How does a nanobody grip a mostly helical surface where greasy side chains lie among charged ones? It must cover the hydrophobic patches without leaving buried charges short of partners. That is the problem posed by this site on protein DGCR6 from Chelicerata.

Target sequence, possibly one domain of the protein: MNNYLTHTGPLSRAGTSASSVGLSNVLPDDLAKKERLQQRHYALFSELQQMAKDVPLNCQQRLPYELLSSLANSLLDGTVFDIVRGLKDIQMMEEQGLMETRRNVVKSQADTKIELMRRQKEQKEALLSSGAQNVDFINMAQDREFKALDQMHKEELVRVDMKIITQLDQLVSEQQVVLEKAGVPGFFVTNSPMEISIQMQLLKFIARLADSALFTSPL

Starting nanobody: EVQLVESGGGVVQPGRSLRLSCAASGFSPLIYGMSWVRQAPGKGLEWIGDIFRGGSTSYNPSLKSLVTISRDDSTNTLYLQMNSLRAEDTAIYYCAKSKLLGFGFFDLWGKGTLVTVSS

This is the structural model for those sequences.
């Protein structure tokens, strides 16, 4: 069930088992290195399989063992971990910048509404002091003015959000290009939401593995 | 303050429909990916579906014919329409916010709303 004992390769002797016949082209150091690479691949593959069990079932069906094994192989030399770490840093910086820009628009809109209300209060006081008698007419005109401003602000935010969506889609596409060119299994340029979701889940797996000294140490 | 609040749960009879709401505050659900997830008693989490930034949706294939996710950007509200409810649909239903460009799925969850389908 959840009691899985991951067997890392053969439970063989400490690291320097020569195979038959002394004419091997493989030196004892080369054989030990190949054994360490095989053990690392099995450990990476086993961790990827465990993490894949924790995603939604329809995503599990799109994470076949062949993909996870190929991904584990691509992680062996550690360069993909560095790429993903860099992409994560870029993502964090870009998210912060986009959200700060939006926050500043919202704050500017709030300040503009406060100023309008201040001006409307002064306008109403001046008109009433000058003998204006129809408070309901003044109130109705000011309400119309405020609602027009509010509508303009709503339309502005839609335009801001559409620009943000475009920039996020471009960042996703750029990440896909970087990972595809690096030869990382499972990454390619796509606009399919399900395919993007799977790629984001694979990035989470890689980033989690990158936090482990077990997989990032030199061989 | 960044929050997600689900509502619209309750007791319903089998065969009926129900629409759940998820009110978002402190962020725009237009630009974040949003999801519905449920947890039946004694079971693990089950993903229902997503609505991505830009409005496209993706659903759990086993639920696709029974559910619809929609979003009202003027009220910052996400909806889950569920049809032809059965006893096995009894669960706590959560909405969740994904990361903006995040690795993985979710960084904020609501408290959940209980749906009980009882005959």
């Amino acid at each position: 069930m959840n009691n899985y004992l991951t067997h890392t390769g053969p439970l063989s002797r400490a690291g320097t088992s020569a195979s038959s016949v002394g004419l091997s082209n493989v030196l004892p150091d080369d054989l030990a290195k190949k054994e360490r690479l095989q053990q690392r691949h099995y450990a990476l593959f086993s961790e990827l399989q465990q993490m894949a069990k924790d995603v939604p079932l329809n995503c599990q069906q799109r994470l076949p063992y062949e993909l996870l094994s190929s991904l584990a192989n691509s992680l062996l030399d550690g360069t993909v971990f560095d790429i993903v770490r860099g992409l994560k840093d870029i993502q964090m910086m870009e998210e912060q910048g986009l959200m700060e820009t939006r926050r500043n628009v919202v704050k500017s809109q709030a300040d503009t509404k406060i100023e309008l209300m201040r001006r409307q209060k002064e306008q109403k006081e001046a008109l009433l002091s000058s003998g204006a008698q129809n408070v309901d007419f003044i109130n109705m005109a000011q309400d119309r003015e405020f609602k027009a401003l509010d509508q303009m602000h709503k339309e502005e935010l839609v335009r801001v959000d559409m620009k943000i969506i475009t920039q996020l889609d471009q960042l996703v596409s750029e990440q896909q290009v970087v990972l595809e060119k690096a030869g990382v299994p499972g990454f390619f340029v796509t606009n399919s939401p399900m395919e993007i979701s799977i790629q984001m889940q694979l990035l989470k797996f890689i980033a989690r593995l990158a936090d482990s000294a077990l997989f990032t140490s030199p061989l | 303050e960044v929050q997600l609040v689900e509502s619209g749960g309750g007791v319903v009879q089998p065969g009926r429909s129900l629409r759940l709401s998820c009110a978002a505050s402190g962020f725009s659900p237009l630009i974040y990916g949003m999801s519905w997830v449920r947890q039946a008693p004694g079971k693990g989490l089950e993903w229902i579906g997503d609505i991505f930034r830009g409005g496209s949706t993706s659903y759990n294939p086993s639920l696709k014919s029974l559910v619809t996710i929609s979003r009202d950007d003027s009220t910052n509200t996400l909806y889950l329409q569920m049809n032809s409810l059965r006893a096995e649909d009894t669960a706590i239903y959560y909405c969740a916010k994904s990361k903006l460009l995040g690795f993985g799925f979710f960084d904020l969850w609501g408290k959940g709303t209980l749906v009980t389908v009882s005959s």

Numbering runs sequentially along each chain and follows no antibody scheme. All structures here are computed, and every effect on binding is estimated from them rather than measured.

At the start, the binder's CDR1 lies against target M99, D161, I164 and I165, while CDR2 reaches target L168, D169, P193 and S197. CDR3 supplies the hydrophobic L100, L101 and F103, and framework W47 and P61 rest around target N58. Each trial modifies the current lead, initially this design.

## Trial 1: F52L and S58G

What happens when F52L and S58G shrink two CDR2 side chains? The variant is predicted to bind worse. Binder F52 rests on target P193 and S197, while binder S58 only grazes target M194. Leucine may cover that surface less well than a ring, but the variant has no reliable pose to confirm it.

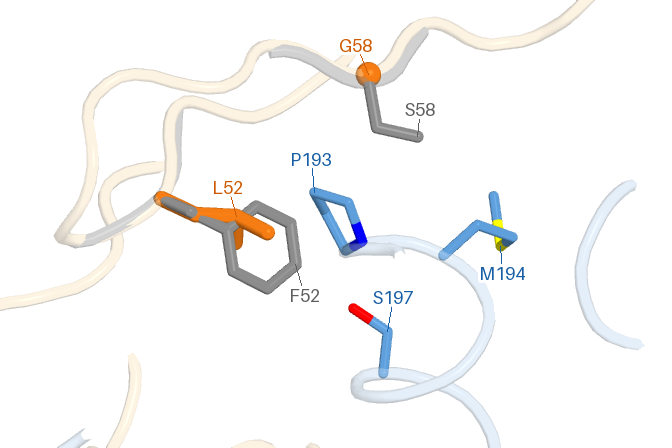
F52L and S58G overlaid on the earlier pose near target P193, M194 and S197, with old side chains gray, new ones orange and target residues blue. Dashes in these pictures mark polar contacts in a single prediction; the text counts only contacts that most of the models share.

## Trial 2: R53M and S56Y

How does CDR2 take R53M with S56Y? The pair is predicted to destabilize the complex. Binder R53 lies against target L168 and forms a salt bridge with D169, whereas binder S56 just brushes target P193. Methionine cannot keep that bridge, a plausible cost, although the new arrangement is uncertain.

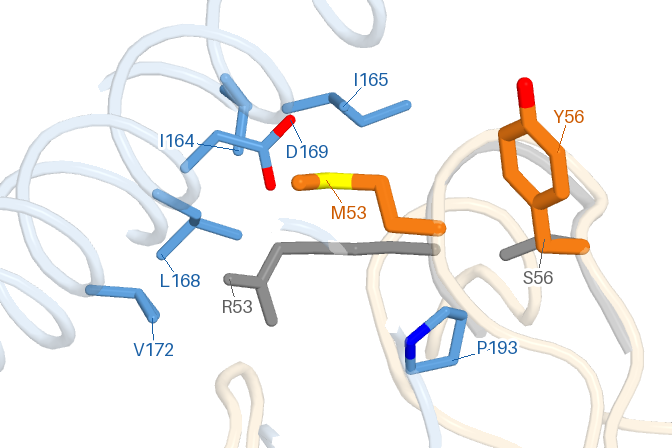
R53M and S56Y overlaid on the earlier pose near target L168, D169 and P193.

## Trial 3: Y32V and G104I

What about Y32V in CDR1 with G104I in CDR3? This design comes out behind in the prediction. Both original residues make only glancing contact, Y32 with target M99 and G104 with target M200, Q201 and K204. With no dependable pose for the variant, the contacts do not explain the loss.

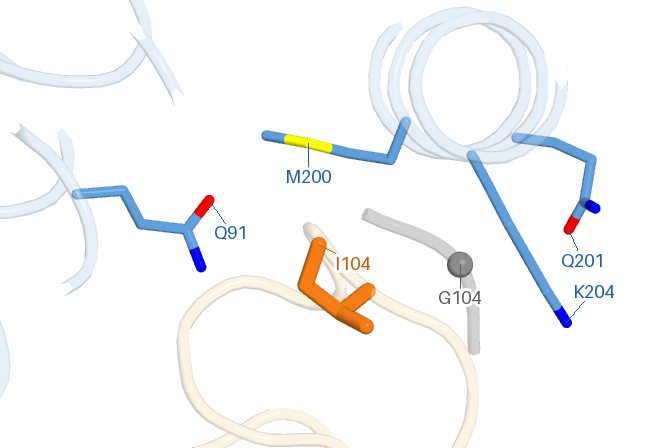
G104I overlaid on the earlier pose near target M200, Q201 and K204.

## Trial 4: P29L and I31F

Do P29L and I31F in CDR1 change anything? Together they are predicted to be harmless but no help, so neither is kept. Binder P29 has no lasting contact, while I31 nestles among target M99, D161, I164 and I165. Phenylalanine preserves the hydrophobic character, though its placement is unresolved.

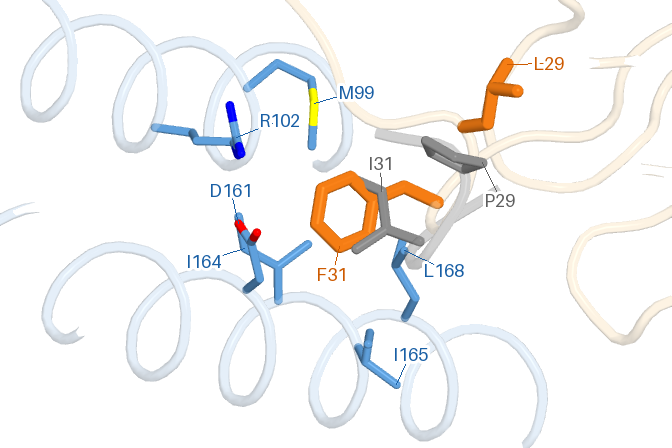
I31F and P29L with target M99, D161, I164 and I165.

## Trial 5: S28D and D50N

What if S28D adds an acid to CDR1 while D50N removes one from CDR2? Predicted binding worsens. Binder S28 hydrogen-bonds to target D161, and binder D50 has no regular partner on the target. An aspartate beside D161 might be repelled, but the variant cannot be placed reliably and either substitution could be responsible.

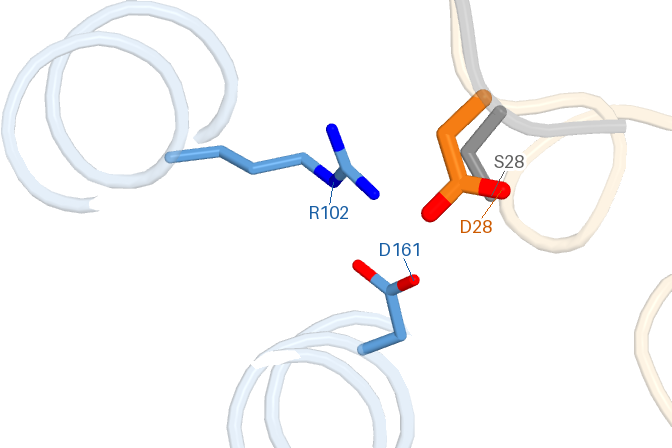
S28D overlaid on the earlier pose near target R102 and D161.

## Trial 6: S28N and R53F

How do S28N and R53F fare together? They are predicted to be harmful. They alter the binder's hydrogen-bond partner for target D161 and its salt-bridge partner for target D169. No trustworthy pose emerges, but a second setback with an uncharged residue at binder position 53 suggests that the charge matters.

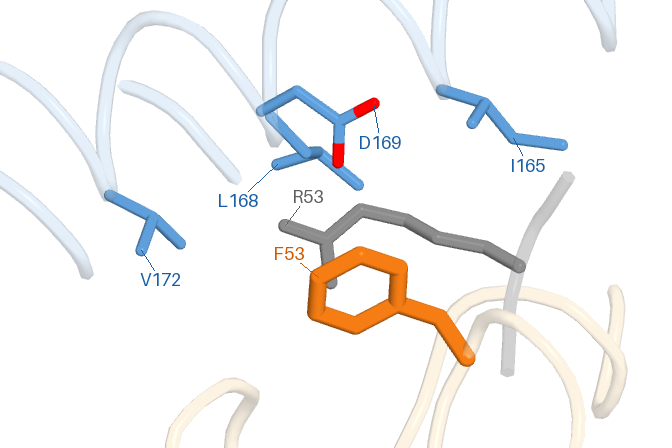
R53F with target I165, L168, D169 and V172.

## Trial 7: I31Y and G104L

What comes of enlarging two side chains through I31Y and G104L? The variant falls behind in the prediction, leaving the starting design as the current lead. Tyrosine would bring a hydroxyl toward target M99, I164 and I165, and leucine would restrict a flexible glycine position. Either might hurt, but the geometry remains unsettled.

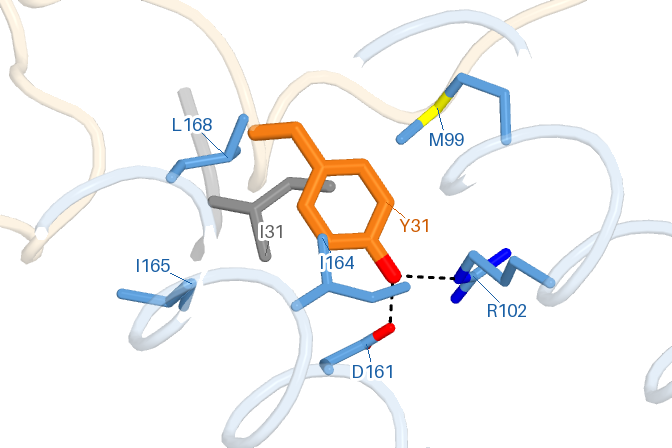
I31Y with target M99, D161, I164 and I165.

## Trial 8: F105D

What does F105D do by exchanging a CDR3 ring for an acid? It is predicted to stabilize the complex greatly, and the variant becomes the current lead. Binder F105 has no consistent target contact, whereas D105 lies against target K204 and forms a salt bridge with it. Binder L101 also gains contact with target V172. The likely lesson is that an idle position can be put to work by matching a nearby charge.

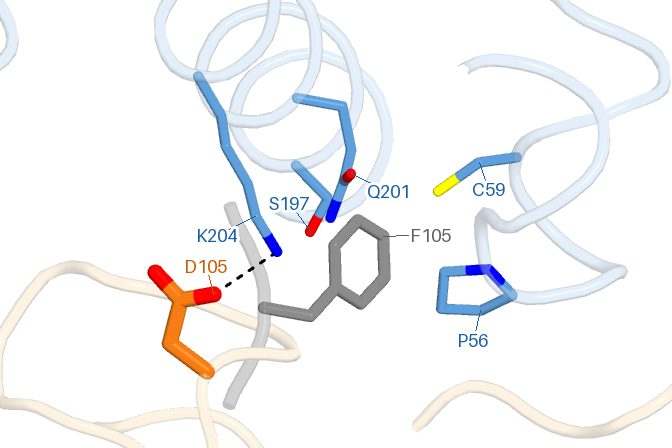
F105D with target S197, Q201 and K204.

## Trial 9: K99T and L101F

How does CDR3 respond to K99T and L101F? The design is predicted to bind far worse. Binder position 99 makes no steady contact with either side chain. F101 keeps the leucine's contacts with target Q91, L168, L171 and V172 but loses its backbone hydrogen bond to E95. Binder S28 also lets go of target D161, and binder L100 of target M99. Perhaps the larger ring shifts the loops, though K99T could also reshape CDR3.

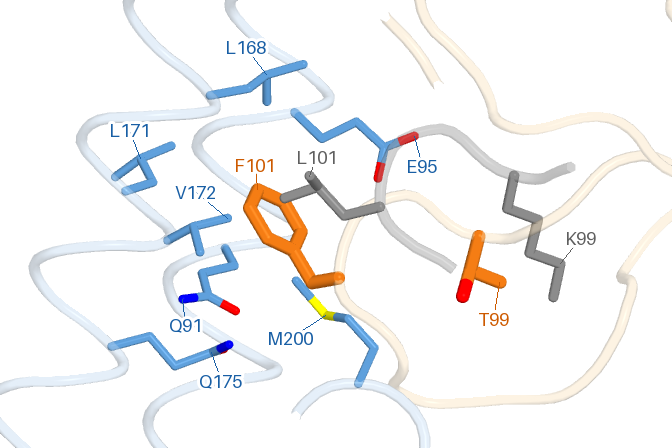
L101F and K99T with target Q91, E95, L168, L171 and V172.

## Trial 10: D50H and G104Y

Where do D50H and G104Y leave the design? It comes out ahead in the prediction, and both substitutions join D105 in the current lead. Binder G104 only skims target K204, but Y104 settles against target P56, C59 and S197. Binder F103 gains target I196 and M200, while binder L101 loses target L171. Position 50 still has no steady target contact, so the tyrosine's added packing is the likelier cause, although it is not tested alone.

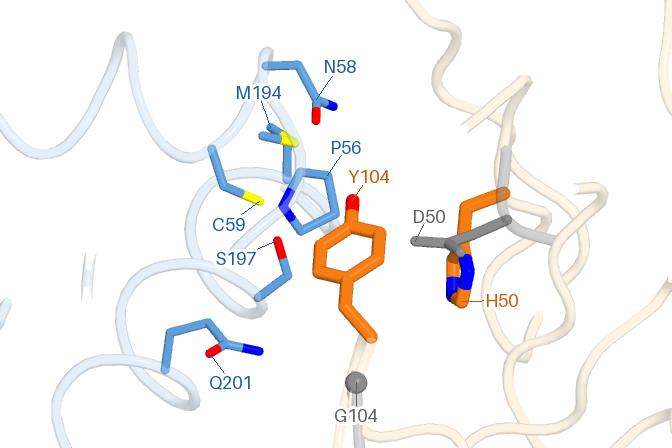
G104Y and D50H with target P56, C59 and S197.

## Trial 11: I31F and Y104E

What happens when I31F returns alongside Y104E? The pair is predicted to destabilize the complex severely. Binder F31 keeps the isoleucine's neighbors and adds target R102, but E104 gives up the tyrosine's packing and hardly reaches target K204. Binder S28, L101 and F103 lose target D161, V172 and I196, respectively. An extra contact in one place can evidently come with losses across the interface.

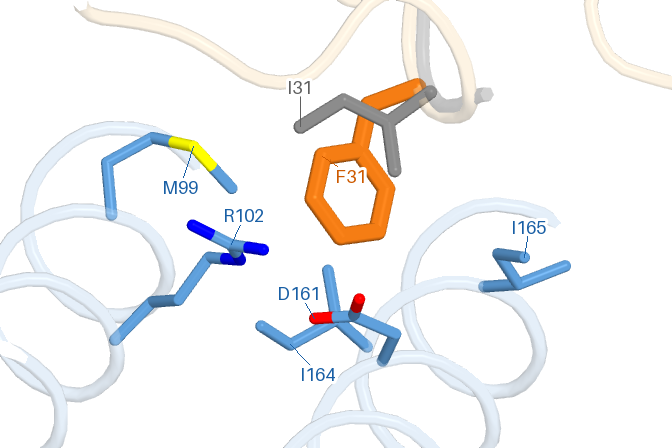
I31F with target M99, R102, D161, I164 and I165.

## Trial 12: F52R and L101A

What is the effect of F52R with L101A? Predicted binding is far worse. In the current lead, F52 covers target P193 and M194, and L101 meets target Q91, L168 and V172. Arginine would put charge on a nonpolar patch, and alanine would leave a gap. Both explanations are inferences, since the variant finds no convincing pose.

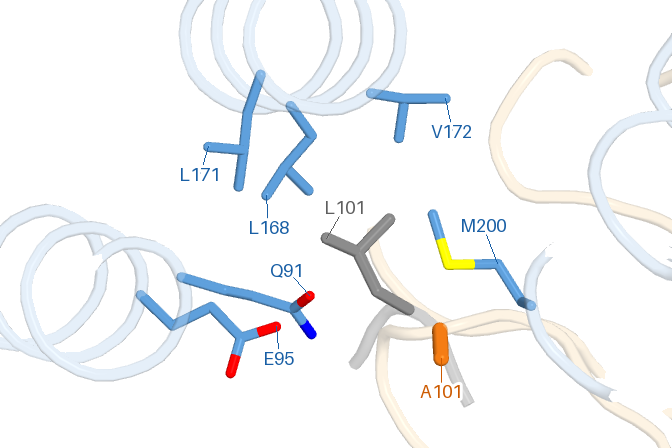
L101A overlaid on the earlier pose near target Q91, L168 and V172.

## Trial 13: R53N and Y104R

What if R53N and Y104R move an arginine from CDR2 to CDR3? The design comes out far behind in the prediction. Asparagine cannot form the salt bridge to target D169, and arginine may be a poor substitute for a ring against target P56, C59 and S197. The pose is uncertain, and the two costs cannot be separated.

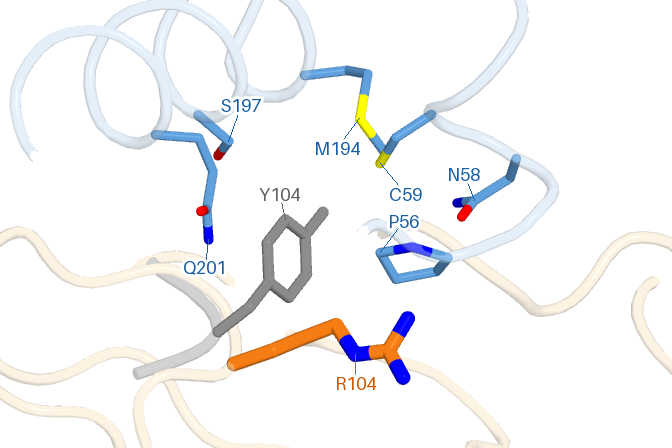
Y104R with target P56, C59 and S197.

## Trial 14: I31T

How much does I31T matter on its own? It is predicted to be very harmful. Binder I31 sits among target M99, D161, I164 and I165. Threonine is similarly branched but smaller and polar, so this patch probably needs a substantial hydrophobic side chain, although the new contacts cannot be established.

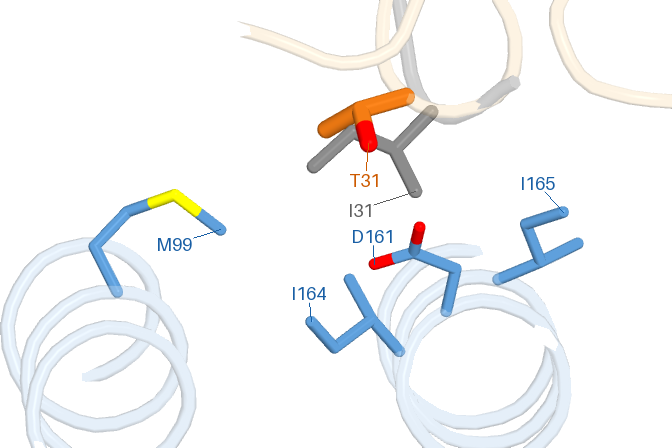
I31T overlaid on the earlier pose near target M99, D161, I164 and I165.

## Trial 15: Y104E

And Y104E by itself? It is predicted to bind worse. Binder E104 keeps target P56 but loses C59 and S197, and binder F103 parts from target I196, suggesting that the broad ring suits this surface better. The setback is smaller than in trial 11, so I31F seems to add a cost in that background.

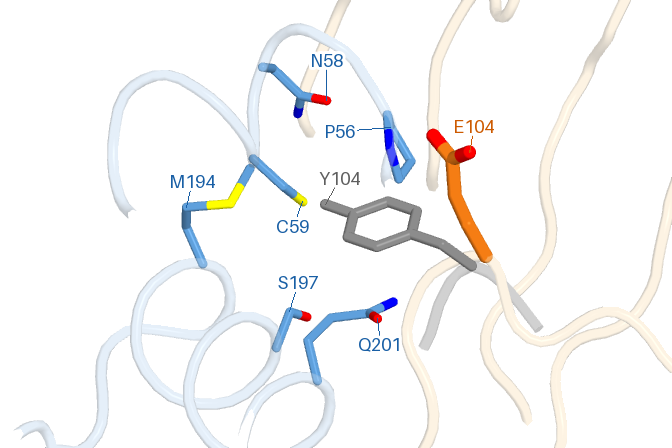
Y104E with target P56, C59 and S197.

## Trial 16: L30I and G54R

What follows from L30I in CDR1 and G54R in CDR2? The pair is predicted to be helpful, and both are kept. Binder I30 touches target D161 and I165, as leucine does. Where binder G54 scarcely meets target I165, R54 lies along it and forms a salt bridge with D169. Binder P61 also gains contact with target N58. The added charge pair is a plausible source of the gain, though L30I may contribute.

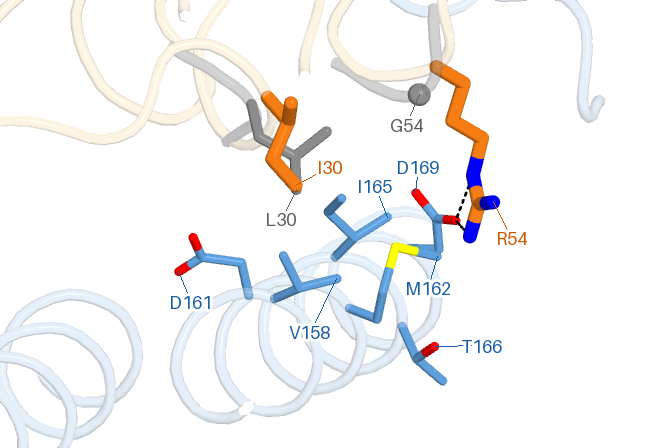
L30I and G54R with target D161, I165 and D169.

## The resulting design

The best design comes from trial 16 and carries L30I, D50H, G54R, G104Y and F105D. It is predicted to bind far better than the start, with a confidently modelled interface.

Final sequence: EVQLVESGGGVVQPGRSLRLSCAASGFSPIIYGMSWVRQAPGKGLEWIGHIFRRGSTSYNPSLKSLVTISRDDSTNTLYLQMNSLRAEDTAIYYCAKSKLLGFYDFDLWGKGTLVTVSS

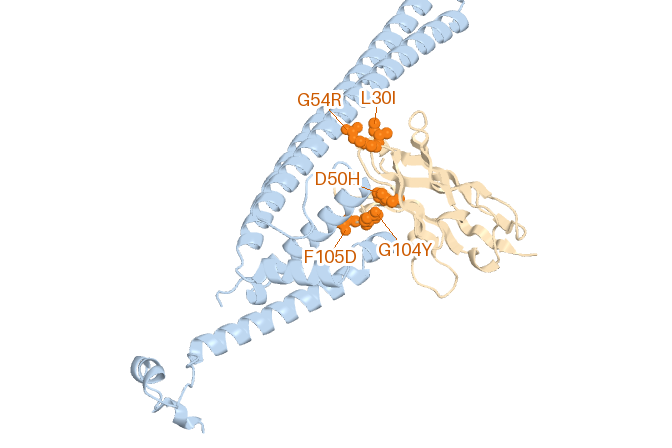
The whole final complex, with the target pale blue, the binder pale orange and side chains that differ from the start as orange spheres.

What, then, does this target want? The predictions favor hydrophobic coverage joined to matched charges. Binder I30 and I31 cover the patch around target I165, L100 and L101 meet target L168, and aromatic F52, F103 and Y104 gather around target S197. Framework W47 and P61 rest on target N58. Among polar partners, the predictions favor binder serine 28 facing target D161, arginines 53 and 54 facing target D169, and aspartate 105 facing target K204, the clearest single gain.

They argue most directly against a small polar residue at binder position 31 and glutamate at 104. Less certainly, because the substitutions come in pairs, they also discourage removing the charge at 53, replacing the ring at 52, resizing L101 or placing an acid beside target D161.